Scientist: The target is a YbaK/aminoacyl-tRNA synthetase-associated domain-containing protein from Anaerobiospirillum: MFVKDTLLPLLNEQHISYTLYAHEALGHGDIDIELPDMKGTILKNLVLTNKTHELYMFTLPLEYRADLKGLAQALDVPRFSFATVSDLAFMGIPPGHVSPLCLFNDLGLKVHYVQPVELDNFSLVNCHPLDNHFSIDIQRTDLESLVQETGHTITKVSGAIKA

The starting design is an 81-residue minibinder: MDELFYDAMLEMGFSKNQVNYLEEQVSQFMTDDDLKELYRILGIEDDDNLYEITMKDLTDEQKKELFALIGKIYRRIKEAQ

Backbone model:
Amino acid sequence: MFVKDTLLPLLNEQHISYTLYAHEALGHGDIDIELPDMKGTILKNLVLTNKTHELYMFTLPLEYRADLKGLAQALDVPRFSFATVSDLAFMGIPPGHVSPLCLFNDLGLKVHYVQPVELDNFSLVNCHPLDNHFSIDIQRTDLESLVQETGHTITKVSGAIKA
Amino acid sequence: MDELFYDAMLEMGFSKNQVNYLEEQVSQFMTDDDLKELYRILGIEDDDNLYEITMKDLTDEQKKELFALIGKIYRRIKEAQ
Repeated sequence: MFVKDTLLPLLNEQHISYTLYAHEALGHGDIDIELPDMKGTILKNLVLTNKTHELYMFTLPLEYRADLKGLAQALDVPRFSFATVSDLAFMGIPPGHVSPLCLFNDLGLKVHYVQPVELDNFSLVNCHPLDNHFSIDIQRTDLESLVQETGHTITKVSGAIKA
Repeated sequence: MDELFYDAMLEMGFSKNQVNYLEEQVSQFMTDDDLKELYRILGIEDDDNLYEITMKDLTDEQKKELFALIGKIYRRIKEAQ
């Protein structure tokens, strides 16, 4: 199982360029944490399930609002329900620490990874490297290549972002 | 966590920035017990009707219980930080 201190050396071995930032955990809802030195578009990751216990991760810009009905329609799948802590436990990543890099711990390829087509408009993105006290600025295409390296397919969808 | 949770959090007084952040965090901190409680509050047995329910559809008592559930999850998020 990967953690931050085993994942970041992997990126270095592949000569992937990123900038690492240390900060307070980004789970303080009462505090507006401004990180003026971080340059990438901050991503958020929704983890979703359905009645047949299929898992999805939908990664989108923090400031966008997901359209989960539109997402299910675009994928032609059953309506989503909330995932739970028990659904996520197999990846060994604490709640609040989830990012697309968690897919390195999805050895069984259980998670269907999805992005909105709108994400293609962002060249530099920002996500947690398996620890929510840290963030990395990384090229979107490098992040996508890392996801593909895990064996996951990236599904790009239209109609999953609210106006 | 679609329109219902988003609108509920706004009505509770969270800012748009807080709600955008909480959209992700709620999906990572929801427990099986929280989900059962959500279904009980809404009067549904599963998620088939979840996307059809809006704040306008809820009684005052359902709203009060929904706000309490969201508040409980929010405190859990804060305590984990």

Where does it sit?

Colleague: It covers the target's loops around His28, Phe82 and Gly96, and the strand carrying Lys44. All structures and binding outcomes here come from computation, not experiment.

Scientist: Which way does the binder substitution D48E shift affinity?

Colleague: Neither way; affinity is likely unchanged. Asp48, in helix 4, forms a salt bridge with target Lys51 and a backbone hydrogen bond to target Arg79. The longer glutamate loses both, so they seem dispensable. The starting design remains the running best.

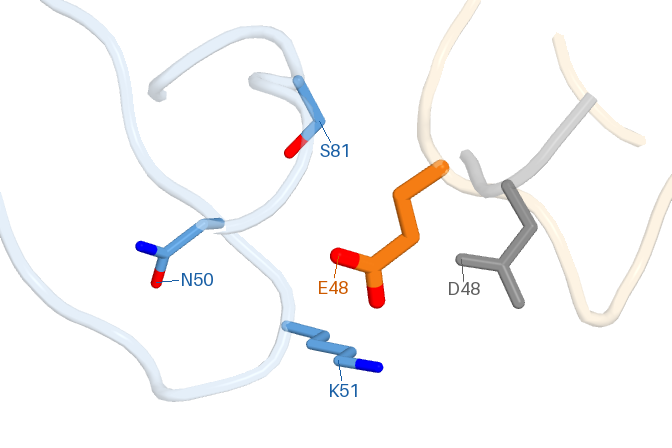
D48E near target Lys51 and Ser81, with the old side chain gray, the new one orange and target residues blue. Throughout, dashed lines are the polar contacts of just the one model drawn; the text counts only contacts that most of the models share.

Scientist: Up, down or flat: binding after Y21F/E24M?

Colleague: Flat, by prediction. In helix 2, Phe21 rests against target Leu26 and Leu62, which tyrosine only grazes. Met24 stays against target Lys44 but loses glutamate's hydrogen bonds to target Asn45. Gain and loss may cancel, and neither substitution is kept.

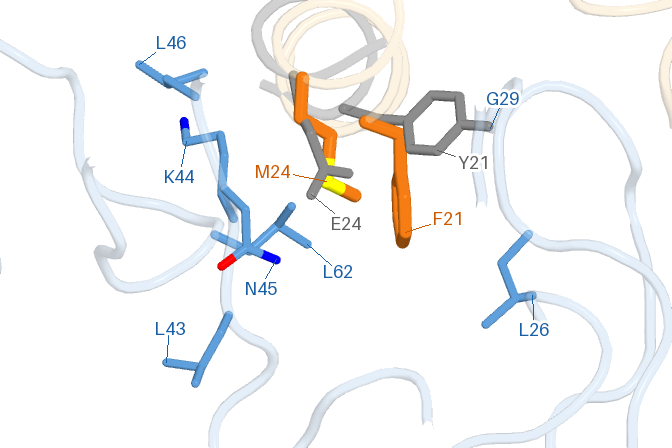
Y21F/E24M with target Leu26, Lys44, Asn45 and Leu62.

Scientist: Is the Y51M variant worse at binding than the running best?

Colleague: No, it is predicted to be better, and becomes the running best. Met51, in helix 4, gives up tyrosine's hydrogen bond to the target backbone but still lies against target Leu68, Lys69, Arg79 and Phe80. A flexible hydrophobic chain may fit there more comfortably than a rigid ring. A new salt bridge between binder Asp7 and target Arg65 could also contribute.

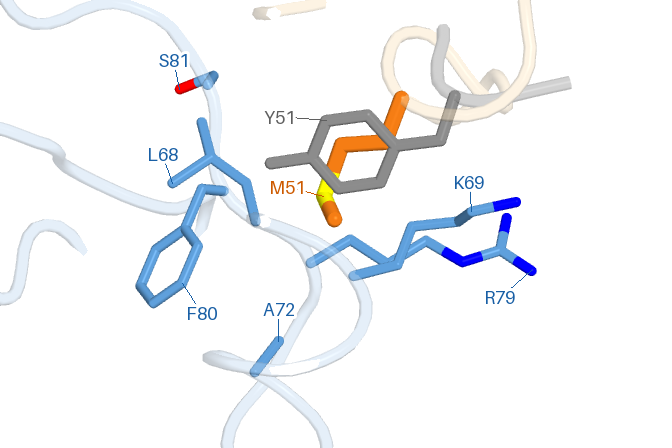
Y51M among target Leu68, Lys69, Arg79 and Phe80.

Scientist: Would D47P/E52D be expected to raise or lower binding?

Colleague: Raise it, most likely, and both substitutions carry forward. Glu52 pairs with target Lys69 alone, whereas the shorter Asp52 bridges to target Arg79 too. Position 47 makes little contact either way, though proline may stiffen the local backbone. Better charge pairing is plausible, but neither substitution is tested alone.

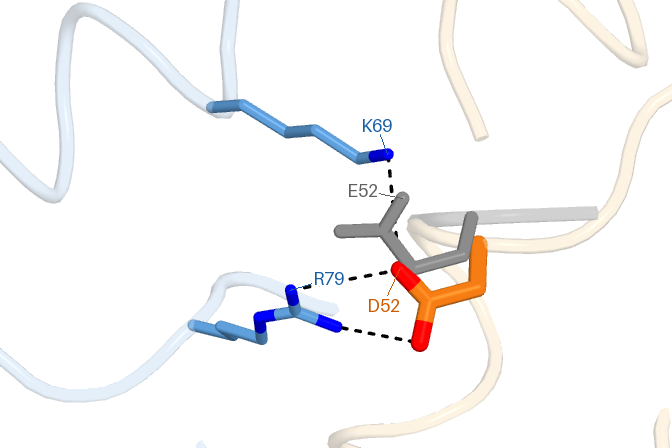
E52D with target Lys69 and Arg79.

Scientist: Is the Y74R variant an improvement over the running best?

Colleague: No, it is modelled as on par. Tyr74, in helix 5, only brushes target His28. Arginine hydrogen-bonds to that residue's backbone and pairs with target Asp30. The cost of stripping water from these charges may offset the gain, and tyrosine stays.

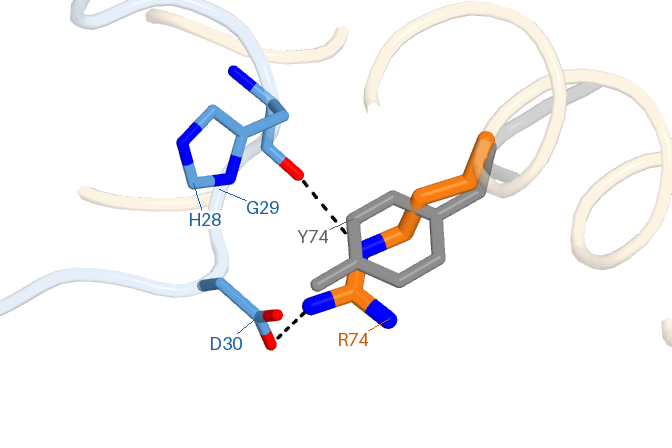
Y74R beside target His28 and Asp30.

Scientist: In which direction does L22A/E23G move affinity?

Colleague: Downward; affinity likely drops sharply. Ala22 loses leucine's contact with target His28. Gly23 loses the salt bridge to target Lys44 and most contact with target Leu46. Glycine may also destabilize helix 2, although the damage cannot be divided between the substitutions.

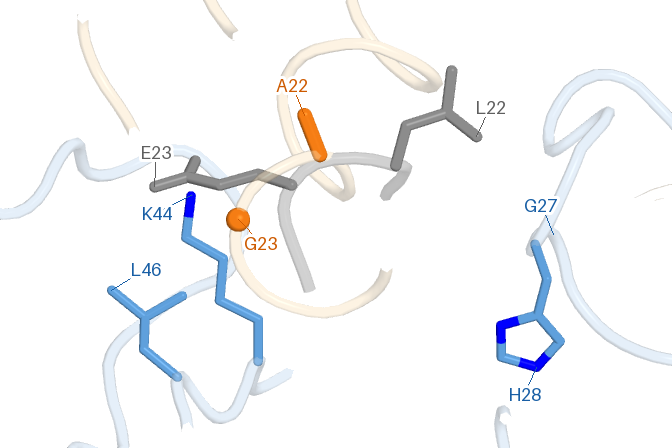
L22A/E23G with target His28, Lys44 and Leu46.

Scientist: Is binding up, down or flat after L22K/Q25N?

Colleague: Far down, in the prediction. Lys22 abandons target His28 and only skims target Gly29. Gln25 touches target Gly27 and Gly96; the shorter asparagine hydrogen-bonds to the Gly27 backbone but leaves Gly96. Both variants that remove binder Leu22 fare badly, suggesting that its hydrophobic contact matters, though neither isolates it.

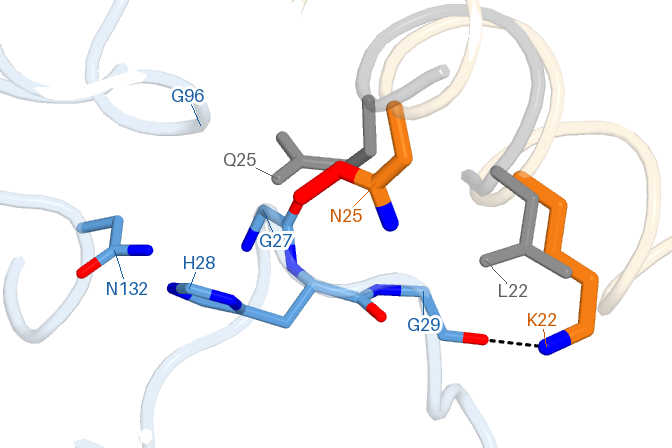
L22K/Q25N with target Gly27, His28, Gly29 and Gly96.

Scientist: Does the Q18E variant bind worse than the running best?

Colleague: No, it is expected to be equivalent. Both side chains lie against target Gly29, and the added charge finds no partner. Gln18 stays.

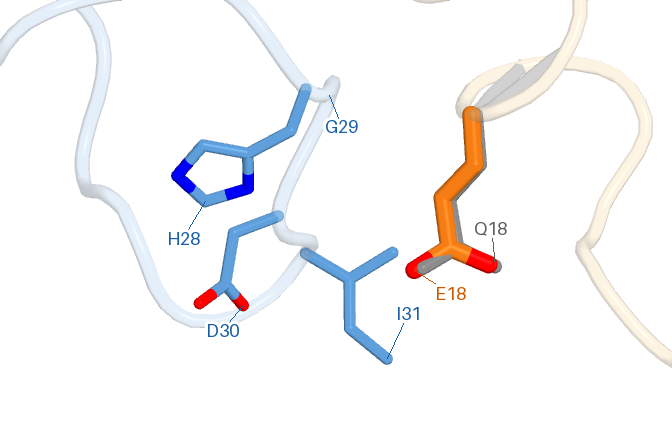
Q18E near target Gly29 and Asp30.

Scientist: Would N17R raise or lower binding?

Colleague: Neither; it would likely leave binding unchanged. Asn17 grazes target Gly29 and Ile31, and arginine merely brushes target Leu35. The position appears peripheral, and asparagine is retained.

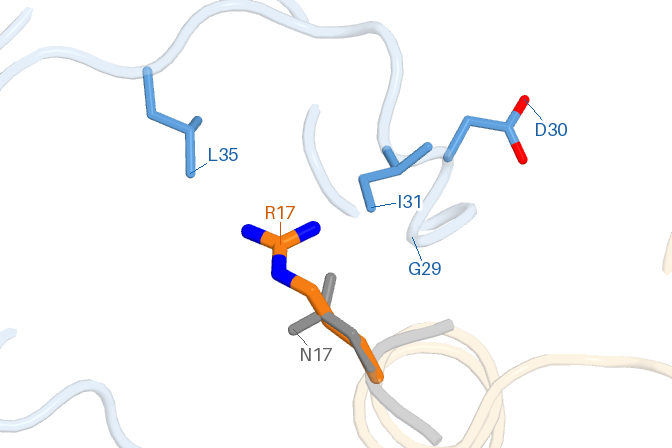
N17R near target Gly29, Ile31 and Leu35.

Scientist: Does Q18R/L50N improve on the running best?

Colleague: No, it is a predicted step backward. Arg18 adds a hydrogen bond to the target's Gly29 backbone and contact with its Ile31. However, Leu50 covers target Ser81 and Phe82, while the polar Asn50 shifts to target Arg79. Lost hydrophobic packing on the aromatic ring may outweigh the new bonds.

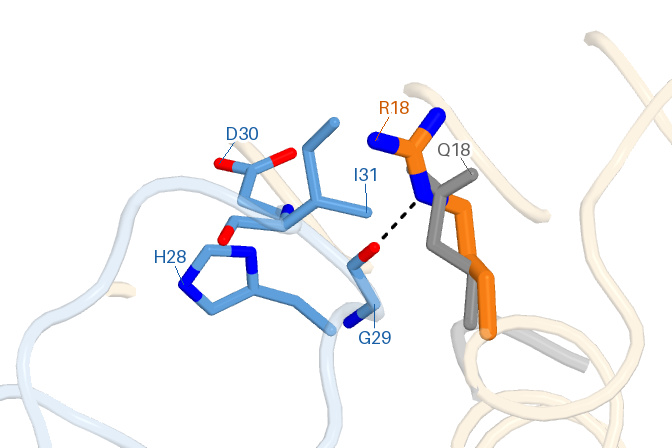
Q18R with target Gly29 and Ile31.

Scientist: Which direction do you predict for affinity with V26A/Q28L?

Colleague: Downward; affinity likely drops. Ala26 still touches target Phe82, as valine does. Gln28, also in helix 2, hydrogen-bonds to the backbone of target Gly96, His97 and Val98. Leucine keeps contact with target Leu88 and Val98, but its side chain cannot make those bonds, which may explain the decline.

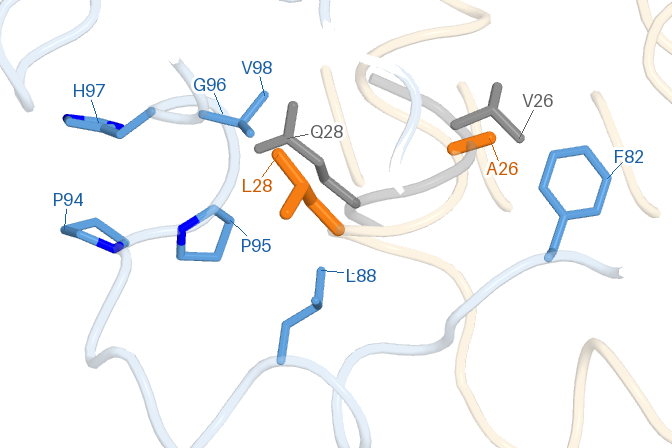
V26A/Q28L with target Phe82, Leu88, Gly96, His97 and Val98.

Scientist: Up, down or flat after Q28R?

Colleague: Down, as computed. Arginine also touches target Leu88 and Val98, but its hydrogen bonds move to the backbone of target Ile93 and Pro94. This single substitution suggests that the loop suits the length and neutral amide of glutamine, which both donates and accepts hydrogen bonds.

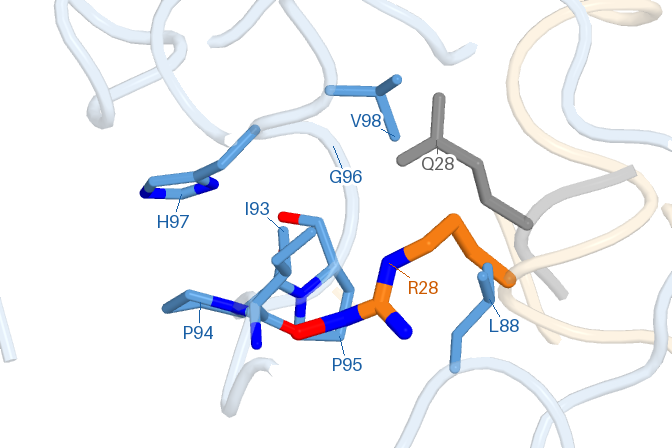
Q28R with target Leu88 and the loop from Ile93 to Val98.

Scientist: Is the Y21H/L38V variant worse at binding?

Colleague: No, it is predicted to be equivalent, and is not kept. His21 preserves tyrosine's contacts with target Gly29 and Leu62 and hydrogen-bonds to the target's Leu26 backbone. In helix 3, the smaller Val38 no longer reaches target Phe82. The effects may be minor or may offset each other.

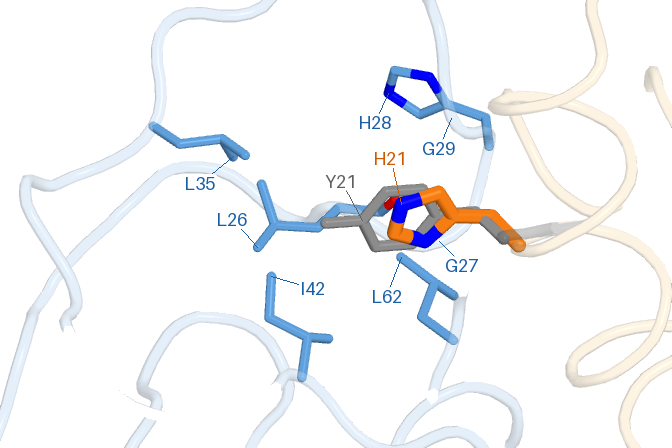
Y21H with target Leu26, Gly29 and Leu62.

Scientist: Relative to the running best, should S27Q/D32Y raise or lower binding?

Colleague: Lower it, most likely. Gln27 reaches target Leu46 and Phe82, whereas serine makes only glancing contacts. But Asp32, in helix 3, hydrogen-bonds to target Thr84 and Ser86, and the bulky tyrosine loses both bonds. A compact carboxylate suits those hydroxyls, so its removal is a plausible cause.

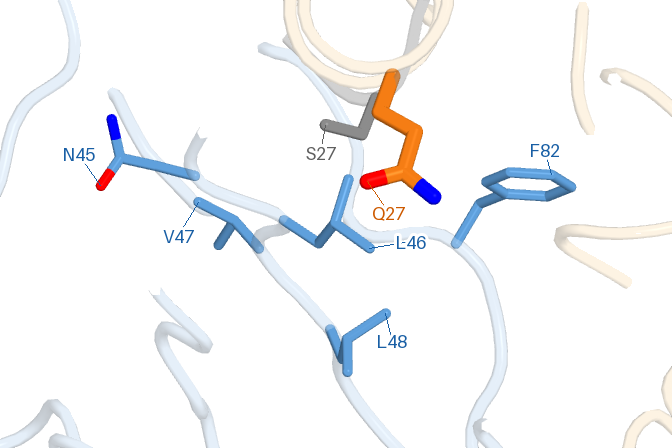
S27Q beside target Leu46 and Phe82.

Scientist: Is the I77D variant an improvement?

Colleague: No, it is modelled as a large step backward. In helix 5, both Ile77 and Asp77 sit against target His28, so that contact alone does not explain it. Burying a charge there may be costly, and binder Tyr21 also loses its packing against target Leu26 and Gly29.

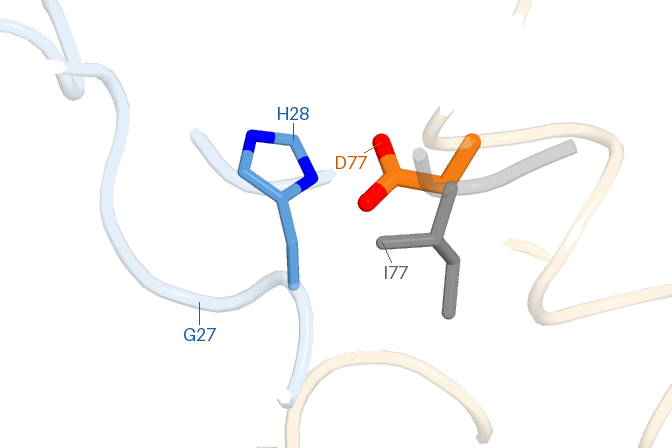
I77D with target Gly27 and His28.

Scientist: Which way does Q25E shift affinity?

Colleague: Neither way; it is likely unchanged. Glutamate keeps glutamine's contact with target Gly27 and loses the one with target Gly96, which therefore seems to matter little. Gln25 stays.

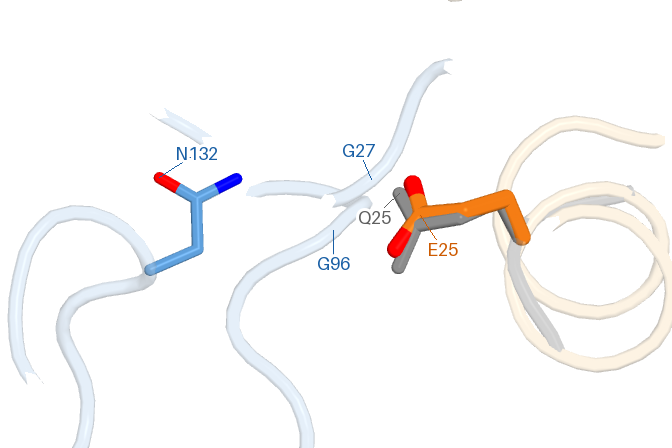
Q25E near target Gly27 and Gly96.

Scientist: Which design is best overall?

Colleague: The D47P/Y51M/E52D variant, which has a confidently modelled interface and is predicted to bind far better than the start: MDELFYDAMLEMGFSKNQVNYLEEQVSQFMTDDDLKELYRILGIEDPDNLMDITMKDLTDEQKKELFALIGKIYRRIKEAQ

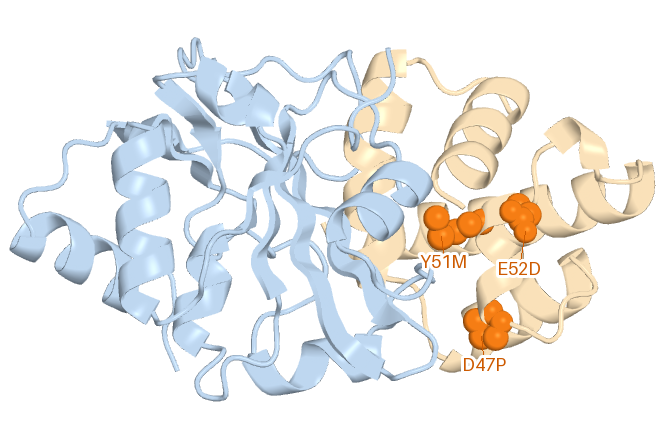
The final complex, with the target pale blue, the binder pale orange and the D47P/Y51M/E52D side chains as orange spheres.

Scientist: What does this target want from a binder?

Colleague: In helix 4, the predictions favor a flexible Met51 against target Leu68 and Phe80. They also favor Pro47 together with a short, acidic Asp52 facing target Lys69 and Arg79. In helix 2, they favor the amide of Gln28 for the backbone of the target's Gly96 loop.

Around target His28, they favor hydrophobic binder residues: Ile77 and probably Leu22. Paired substitutions also suggest keeping binder Glu23 for target Lys44, binder Asp32 for target Thr84 and Ser86, and binder Leu50 for target Phe82.

Binder positions 17, 18, 25, 48 and 74 each tolerate a substitution without predicted gain. The predictions argue against putting charges in the hydrophobic positions beside target His28, trimming binder positions 22 and 23 together, or trading well-placed hydrogen bonds for bulk.